A tyrosine exposed on a β-strand, with a second tyrosine, several threonines and an aspartate nearby, marks the site addressed here on an AA1-like domain-containing protein from Colletotrichum.

Target sequence: MKFTVIAALATIASAAPATERRATWTQYFTNVVAEPQPYNNSNLTFAFNLAFTDGTNYHCATSFDTNTGVSANNTCTRYGQPTDVTATVAVPGGIQNIAPYVYIPGIDTTYTADITTADPQYTCAHSGTPGSGVKCISGSGTFTATAV

Starting nanobody, numbered sequentially rather than by an antibody scheme: QVQLVESGGGSVQAGGSLRLSCAASGNISSIKVMGWFRQAPGKEREGVAALRTSDGKTYYADSVKGRFTVSLDNAKNTVYLQMNSLKPEDTALYYCAANLLGGLRFEKRPEGVAYWGQGTQVTVSA

Modelled complex:
């Protein structure tokens, strides 16, 4: 199922001058999955998409090592092909409060969002799988991506 | 792993200058951006300045533009922060930071930083 809610999130009633409103695209994170690796819960795993209203979509998967406090810096794909876009993740509240970071060298921009269970689009439940803990998902929910 | 060691902090009167240093060691090839954060008492840690190692491009917070300069000595793997025209509101614990992503803007997002130094105190008296 394709979710094309992009245009609705692009309702940017901008009051800025045209040069300050150059962005004609809205960007958001979606399809978020976060869970500890089964039987290795010190390694947190993540997947998410960064999508733009022009149809551009990057799929990113990365991990966070709770023993070192360092995220993997992994290449994202577009249409199943590797890109120069890379992603890390911060976990200020474990998998229930995450911040993906996606760097796009072509526009020299990093996108991020606060994705927390305070937003009903991001929900966590016990996985039920032996060796697993809590798994968090957003499904088709969207989280506005902010340039940083 | 990467280790970052700051030095050069101290006390000065308003209008004075200080230069901070941050030496990086370890797996430094993974680092794409180096920079400085600061934390004043009762405030959140905030980004001050950053430098991209690949092309030397820099970023400065608005509050320090024109007064602070970040630079890199590639031979020593050391980033510097030259702080001029210091004000009492610049008083803070200054941290060296290093990041794996190439984006220069990490100012309000310390949770995205990969490596931190231990911090060096800067105190500016009126």
């Amino acid at each position: 199922m394709k979710f094309t809610v992009i245009a609705a999130l692009a309702t940017i009633a901008s009051a800025a001058p045209a040069t300050e409103r150059r962005a004609t695209w809205t960007q958001y994170f979606t399809n978020v999955v976060a869970e500890p690796q089964p039987y290795n819960n010190s390694n947190l795993t993540f997947a998410f998409n960064l999508a733009f209203t022009d149809g551009t979509n990057y799929h990113c998967a990365t991990s966070f090592d709770t023993n070192t406090g360092v995220s993997a810096n992994n290449t994202c794909t577009r249409y199943g092909q590797p890109t120069d876009v890379t992603a890390t993740v911060a976990v200020p509240g474990g998998i229930q409060n995450i911040a993906p970071y996606v760097y796009i060298p072509g526009i020299d921009t990093t996108y991020t969002a606060d994705i927390t269970t305070a937003d009903p689009q991001y929900t966590c439940a016990h996985s039920g799988t032996p060796g697993s803990g809590v798994k968090c998902i957003s499904g088709s929910g969207t989280f506005t991506a902010t340039a940083v | 792993q990467v280790q970052l060691v700051e030095s050069g902090g101290g006390s000065v009167q308003a209008g004075g200058s200080l230069r901070l240093s941050c030496a990086a060691s370890g797996n430094i090839s993974s680092i794409k951006v180096m920079g400085w954060f600061r934390q004043a008492p009762g405030k959140e840690r905030e980004g001050v300045a950053a430098l991209r190692t690949s092309d030397g491009k820099t970023y400065y917070a608005d509050s320090v533009k024109g007064r602070f300069t970040v630079s890199l000595d590639n031979a020593k793997n050391t980033v510097y922060l030259q702080m001029n025209s210091l004000k009492p509101e610049d008083t803070a614990l200054y941290y060296c930071a290093a990041n794996l992503l190439g984006g220069l803007r990490f100012e309000k997002r310390p949770e995205g930083v990969a490596y931190w130094g231990q911090g060096t105190q800067v105190t500016v008296s009126a």

Every structure, and every gain or loss of binding, is computed rather than measured.

Round 1 pairs p.Leu101Tyr with p.Arg105Tyr in CDR3. Binder Leu101 rests against target Thr86, Thr88, Tyr101 and Tyr103, while binder Arg105 grazes target Val148. Predicted affinity worsens sharply, and the starting design remains the running best. The variant cannot be placed reliably; tyrosine may be too bulky for the leucine's niche, although neither mutation is isolated.

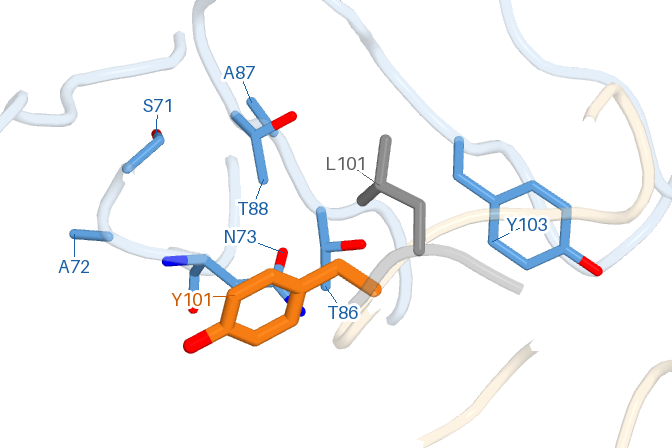
The p.Leu101Tyr mutation on the earlier pose, old side chain gray and new orange, with target residues including Thr86, Thr88 and Tyr103 in blue. Throughout, dashed lines are the polar contacts of just the one model drawn; the text counts only contacts that most of the models share.

Round 2 tests p.Arg52Gly in CDR2, where the arginine hydrogen-bonds to target Tyr103 and forms a salt bridge with target Asp108. The variant is expected to bind far less tightly than the running best. No dependable pose emerges, plausibly because glycine can supply neither interaction.

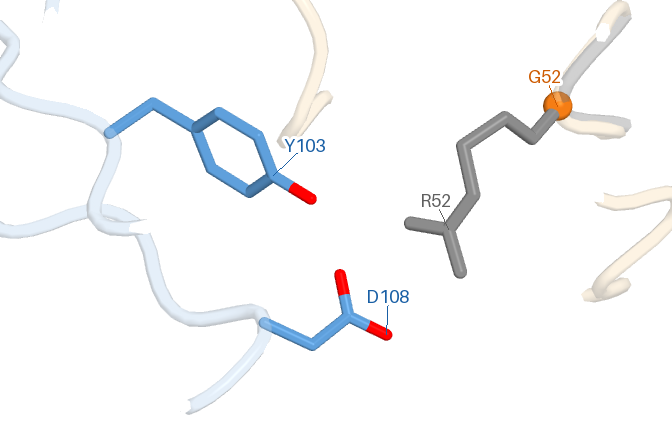
The p.Arg52Gly mutation on the earlier pose, with target Tyr103 and Asp108.

Round 3 introduces p.Thr53Ile at a CDR2 position with no persistent target contact. Predicted binding rises, making this the running best. The isoleucine also stays off the target, while binder Arg109 gains contact with target Thr112. The effect is presumably indirect.

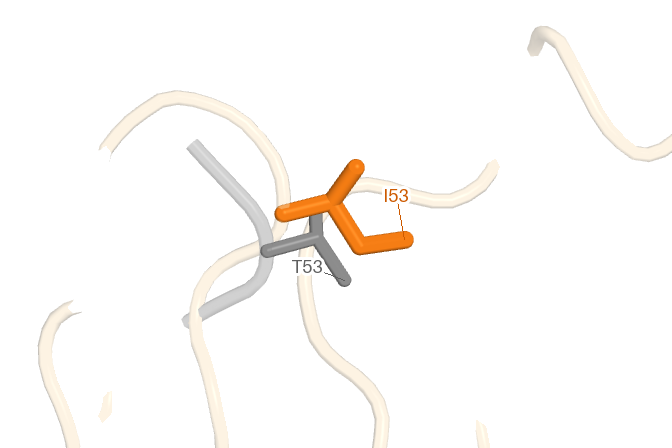
The p.Thr53Ile mutation, with no target residue close enough to draw.

Round 4 makes p.Phe106Leu in CDR3, where the phenylalanine does not consistently reach the target. The computed result is a setback, and the mutation is dropped. Leucine makes no lasting contact either, and binder Glu111 loses both its packing against target Ala90 and its proximity to the like-charged target Asp114. These opposing changes leave the result unexplained.

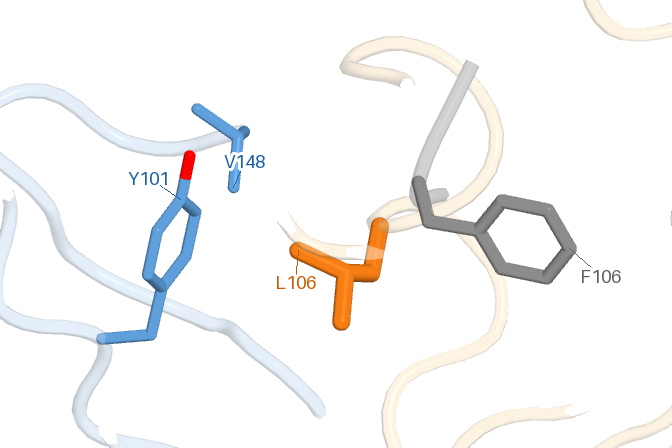
The p.Phe106Leu mutation, with target Tyr101 and Val148.

Round 5 applies p.Glu107Ile to another CDR3 residue without steady target contact. The prediction flags it as probably tighter, and it joins Ile53 in the running best. The new side chain remains unengaged. Binder Leu100 gains target Thr88, binder Arg109 leaves target Thr112, and binder Glu111 loses target Ala90 and a hydrogen bond to target Tyr101. The loop may settle differently, but these contacts offer no clear explanation.

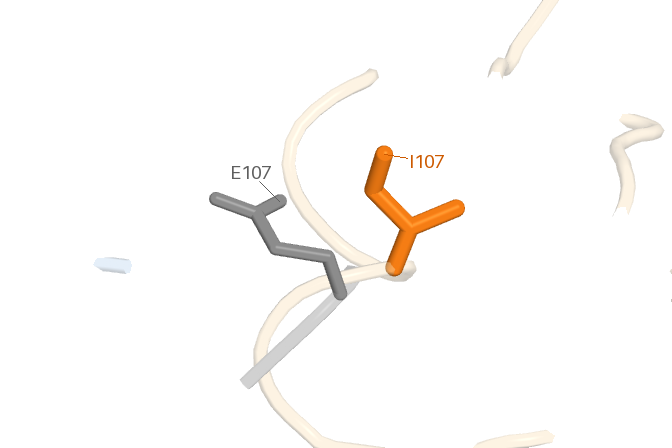
The p.Glu107Ile mutation, with no target residue within drawing range.

Round 6 combines p.Arg105Lys and p.Gly112Pro in CDR3. The arginine now lies against target Val148, and the glycine skims target Ala90 and Tyr101. Modelled affinity worsens greatly, and neither mutation is kept. Without a reliable pose, the shorter basic side chain and the stiffer backbone both remain possible causes.

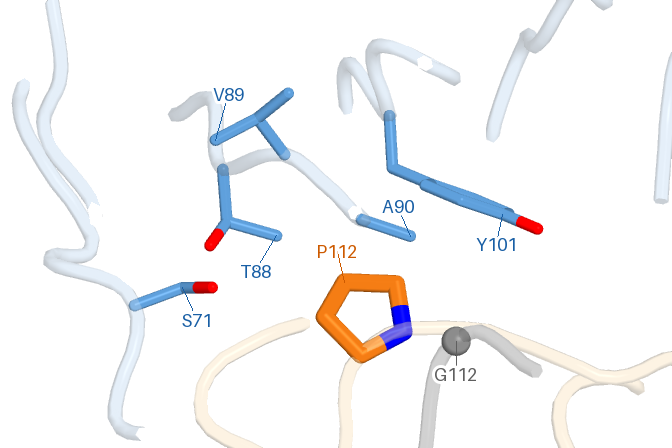
The p.Gly112Pro mutation, with target residues including Thr88, Ala90 and Tyr101.

Round 7 takes p.Gly112Pro alone, at the same light contact with target Ala90 and Tyr101. This variant is predicted to bind far less tightly than the running best. Its placement is again uncertain. Proline suffices for the loss in this background, perhaps by restricting the loop in a way the surrounding side chains cannot accommodate.

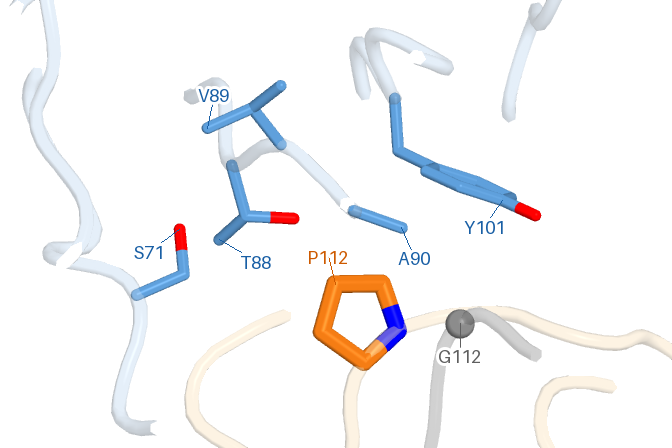
The p.Gly112Pro mutation, with target Ser71, Thr88, Val89, Ala90 and Tyr101.

Round 8 joins p.Glu111Ala to p.Gly112Pro. The CDR3 glutamate sits near the negative charge of target Asp114, and the glycine brushes target Ala90 and Tyr101. Computed binding drops steeply, and the pair is discarded. No trustworthy pose results, suggesting that removing a possible repulsion does not offset the proline.

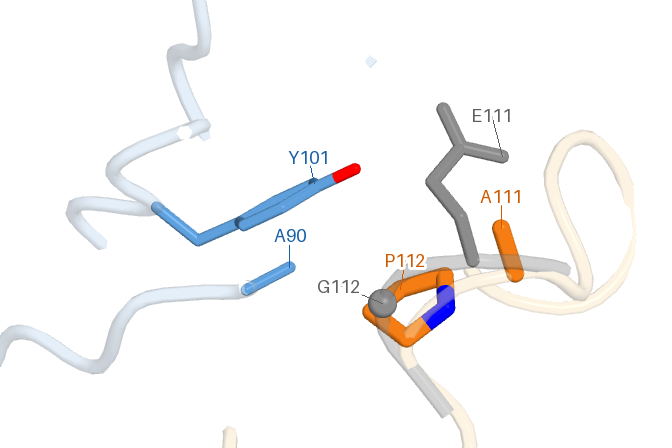
The p.Glu111Ala and p.Gly112Pro mutations, with target Ala90 and Tyr101.

Round 9 joins p.Phe106Leu to p.Gly112Pro. The phenylalanine has no regular target partner, and the glycine lightly meets target Ala90 and Tyr101. The computed result is an improvement, and both mutations enter the running best. Binder Leu106 now packs against target Tyr101 and Thr110, and binder Pro112 against the same tyrosine. Binder Leu100 releases target Thr88, binder Arg105 its packing with target Val148, and binder Arg109 its hydrogen bond to target Tyr101.

Each mutation fares worse alone, although the leucine's solo test precedes Ile107. Only the leucine separates this variant from that of round 7, so the positions appear coupled. A smaller, more flexible side chain at binder position 106 may let the stiffened loop bring both nonpolar residues onto the tyrosine ring.

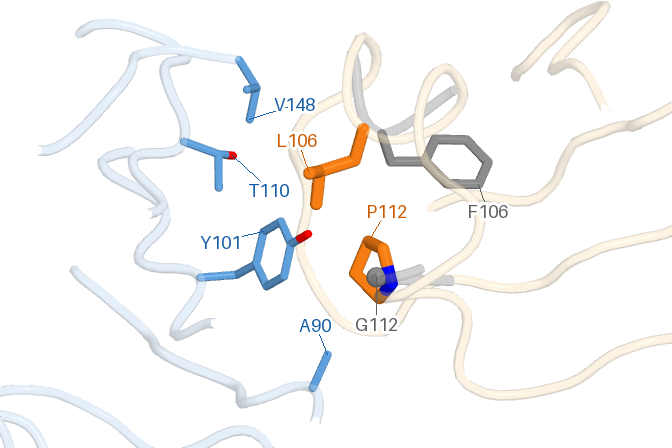
The p.Phe106Leu and p.Gly112Pro mutations, with target Ala90, Tyr101, Thr110 and Val148.

Round 10 tests p.Glu111Asp with p.Tyr115His in CDR3. The glutamate grazes target Ala90 and Tyr101, and binder Tyr115 leans on target Val70. The prediction flags the pair as probably much looser than the running best. The pose shifts: the aspartate just reaches target Ala90, the histidine holds no steady contact, and binder Arg105 regains target Val148. Lost packing against Val70 may contribute, but the mutations are not separated.

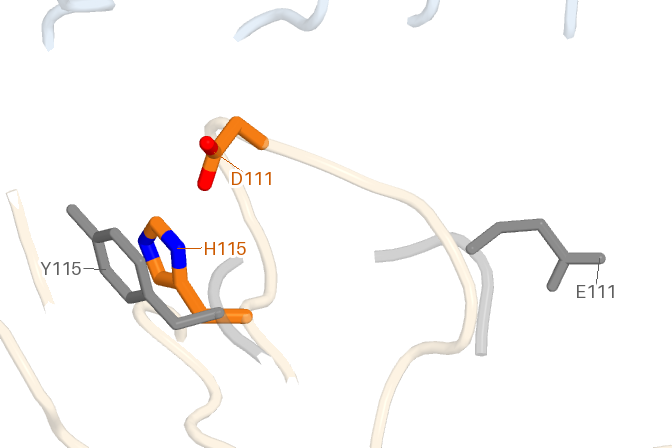
The p.Glu111Asp and p.Tyr115His mutations, with the old binder laid onto the new pose and no target residue near enough to draw.

Round 11 makes p.Leu101Ala, at a leucine nestled among target Thr86, Ala87, Thr88, Tyr101 and Tyr103. Predicted affinity worsens markedly, so leucine stays. Alanine only brushes target Asn73 and Thr88. As round 1 also hints, this niche seems to need a medium-sized hydrophobic side chain.

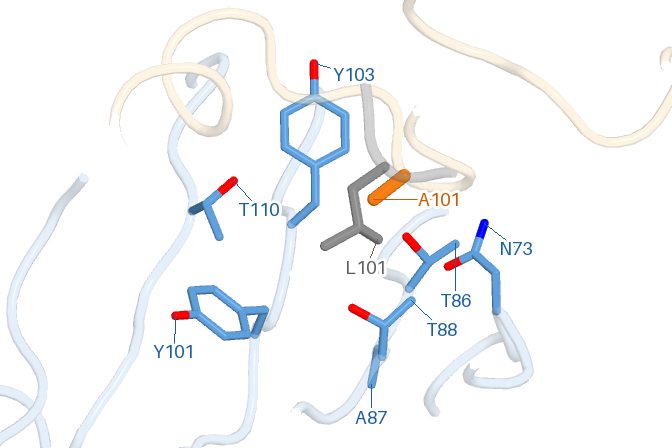
The p.Leu101Ala mutation, with target residues including Asn73, Thr88, Tyr101 and Tyr103.

Round 12 combines p.Gly102Glu and p.Arg109Ala in CDR3. The glycine skims target Tyr103 and Asp108, and the arginine lies along target Tyr101 and Val148. The variant is expected to bind far less tightly than the running best. It has no convincing pose; repulsion from target Asp108, lost arginine packing, or both could be responsible.

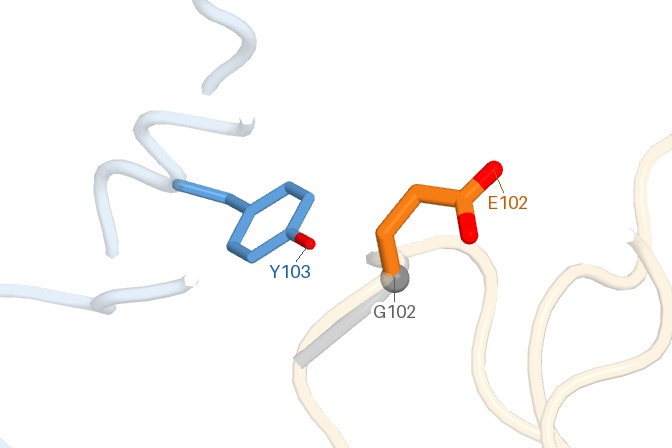
The p.Gly102Glu mutation on the earlier pose, with target Tyr103.

Round 13 applies p.Tyr115Leu to the ring resting on target Val70. Modelled binding drops sharply, and tyrosine is retained. The variant cannot be positioned with confidence. Hydrophobicity alone seems insufficient, and a need for tyrosine's larger ring would also fit the histidine variant.

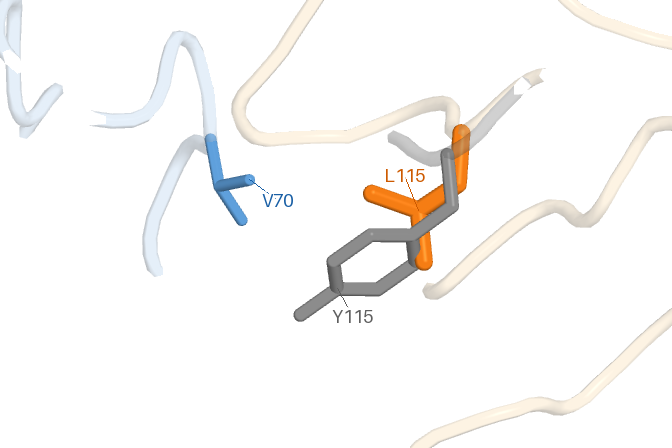
The p.Tyr115Leu mutation on the earlier pose, with target Val70.

Round 14 introduces p.Pro112Tyr where the proline meets target Tyr101. The computed result is a large setback, and proline stays. No reliable pose appears. A position that accepts glycine, or proline alongside binder Leu106, may lack room for an aromatic ring.

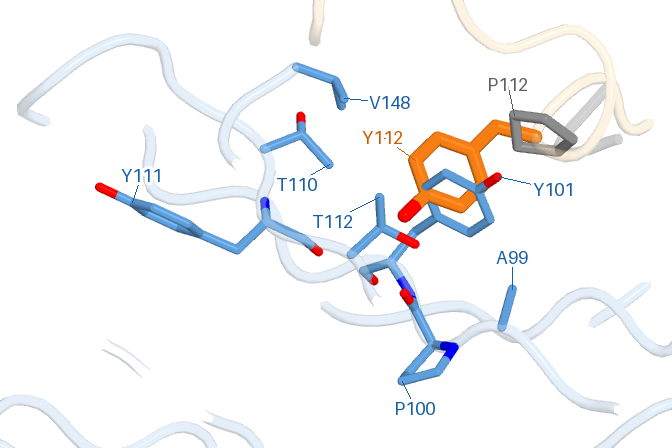
The p.Pro112Tyr mutation on the earlier pose, with target residues including Tyr101, Thr110 and Val148.

Round 15 pairs p.Gly103Asp with p.Leu106Glu in CDR3. The glycine grazes target Tyr103, Asp108 and Thr110, and the leucine contacts target Tyr101 and Thr110. The prediction flags the pair as probably far looser than the running best. In a different pose, the glutamate finds no steady partner, while the new aspartate meets target Thr83 and Asp84, hydrogen-bonding to the latter's backbone despite their like charges. Added acids plausibly suit the original aromatic, aspartate-edged patch poorly, though neither can be blamed individually.

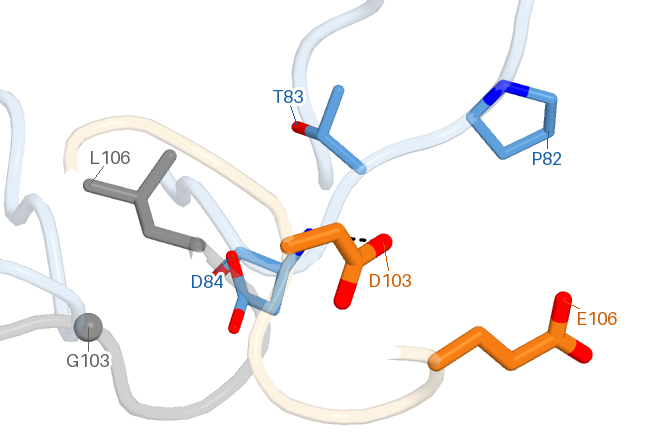
The p.Gly103Asp and p.Leu106Glu mutations, with the old binder laid onto the new pose beside target Pro82, Thr83 and Asp84.

Round 16 tests p.Ala114Asn in CDR3, where alanine lightly touches target Gly69 and Val70. Predicted affinity worsens greatly, and alanine is kept. Asparagine grazes the same residues and target Ser71, a change too small to explain the loss.

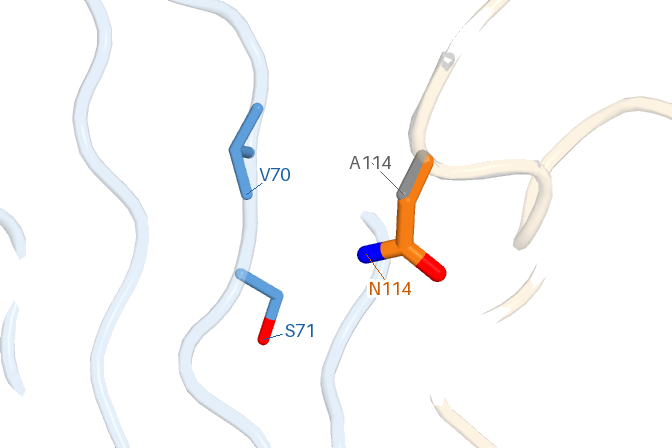
The p.Ala114Asn mutation, with target Val70 and Ser71.

The best design overall comes from round 9 and carries p.Thr53Ile, p.Phe106Leu, p.Glu107Ile and p.Gly112Pro. It is predicted to bind far better than the starting nanobody, through a confidently modelled interface.

Final sequence: QVQLVESGGGSVQAGGSLRLSCAASGNISSIKVMGWFRQAPGKEREGVAALRISDGKTYYADSVKGRFTVSLDNAKNTVYLQMNSLKPEDTALYYCAANLLGGLRLIKRPEPVAYWGQGTQVTVSA

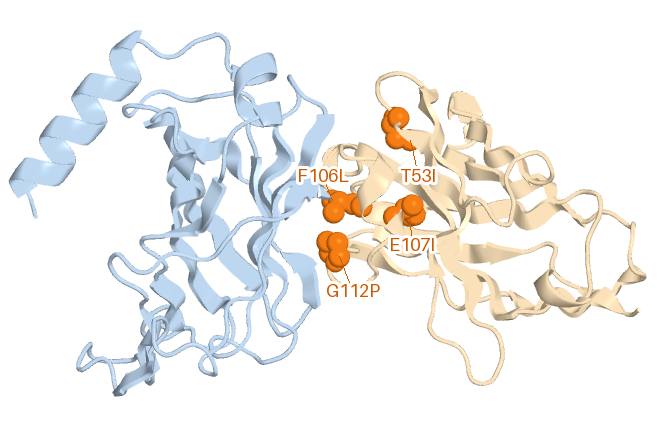
The final complex, target pale blue and binder pale orange, with side chains that differ from the start as orange spheres.

The predictions favor a binder that surrounds target Tyr101 with Leu101, Leu106, Pro112 and the long side chain of Arg109, with Leu106 and Pro112 introduced together. Around this core, they favor binder Arg52 for polar bonds to target Tyr103 and Asp108, binder Leu100 for packing and a backbone hydrogen bond with target Asn73, and the ring of binder Tyr115 on target Val70. Isoleucines at binder positions 53 and 107 appear to help indirectly.

On the binder, the predictions disfavor truncating Arg52 or Leu101, replacing Tyr115 with leucine, and placing tyrosine at 112 or asparagine at 114. Acidic residues at 102, 103 and 106 also look best avoided, although that evidence comes only from paired mutations.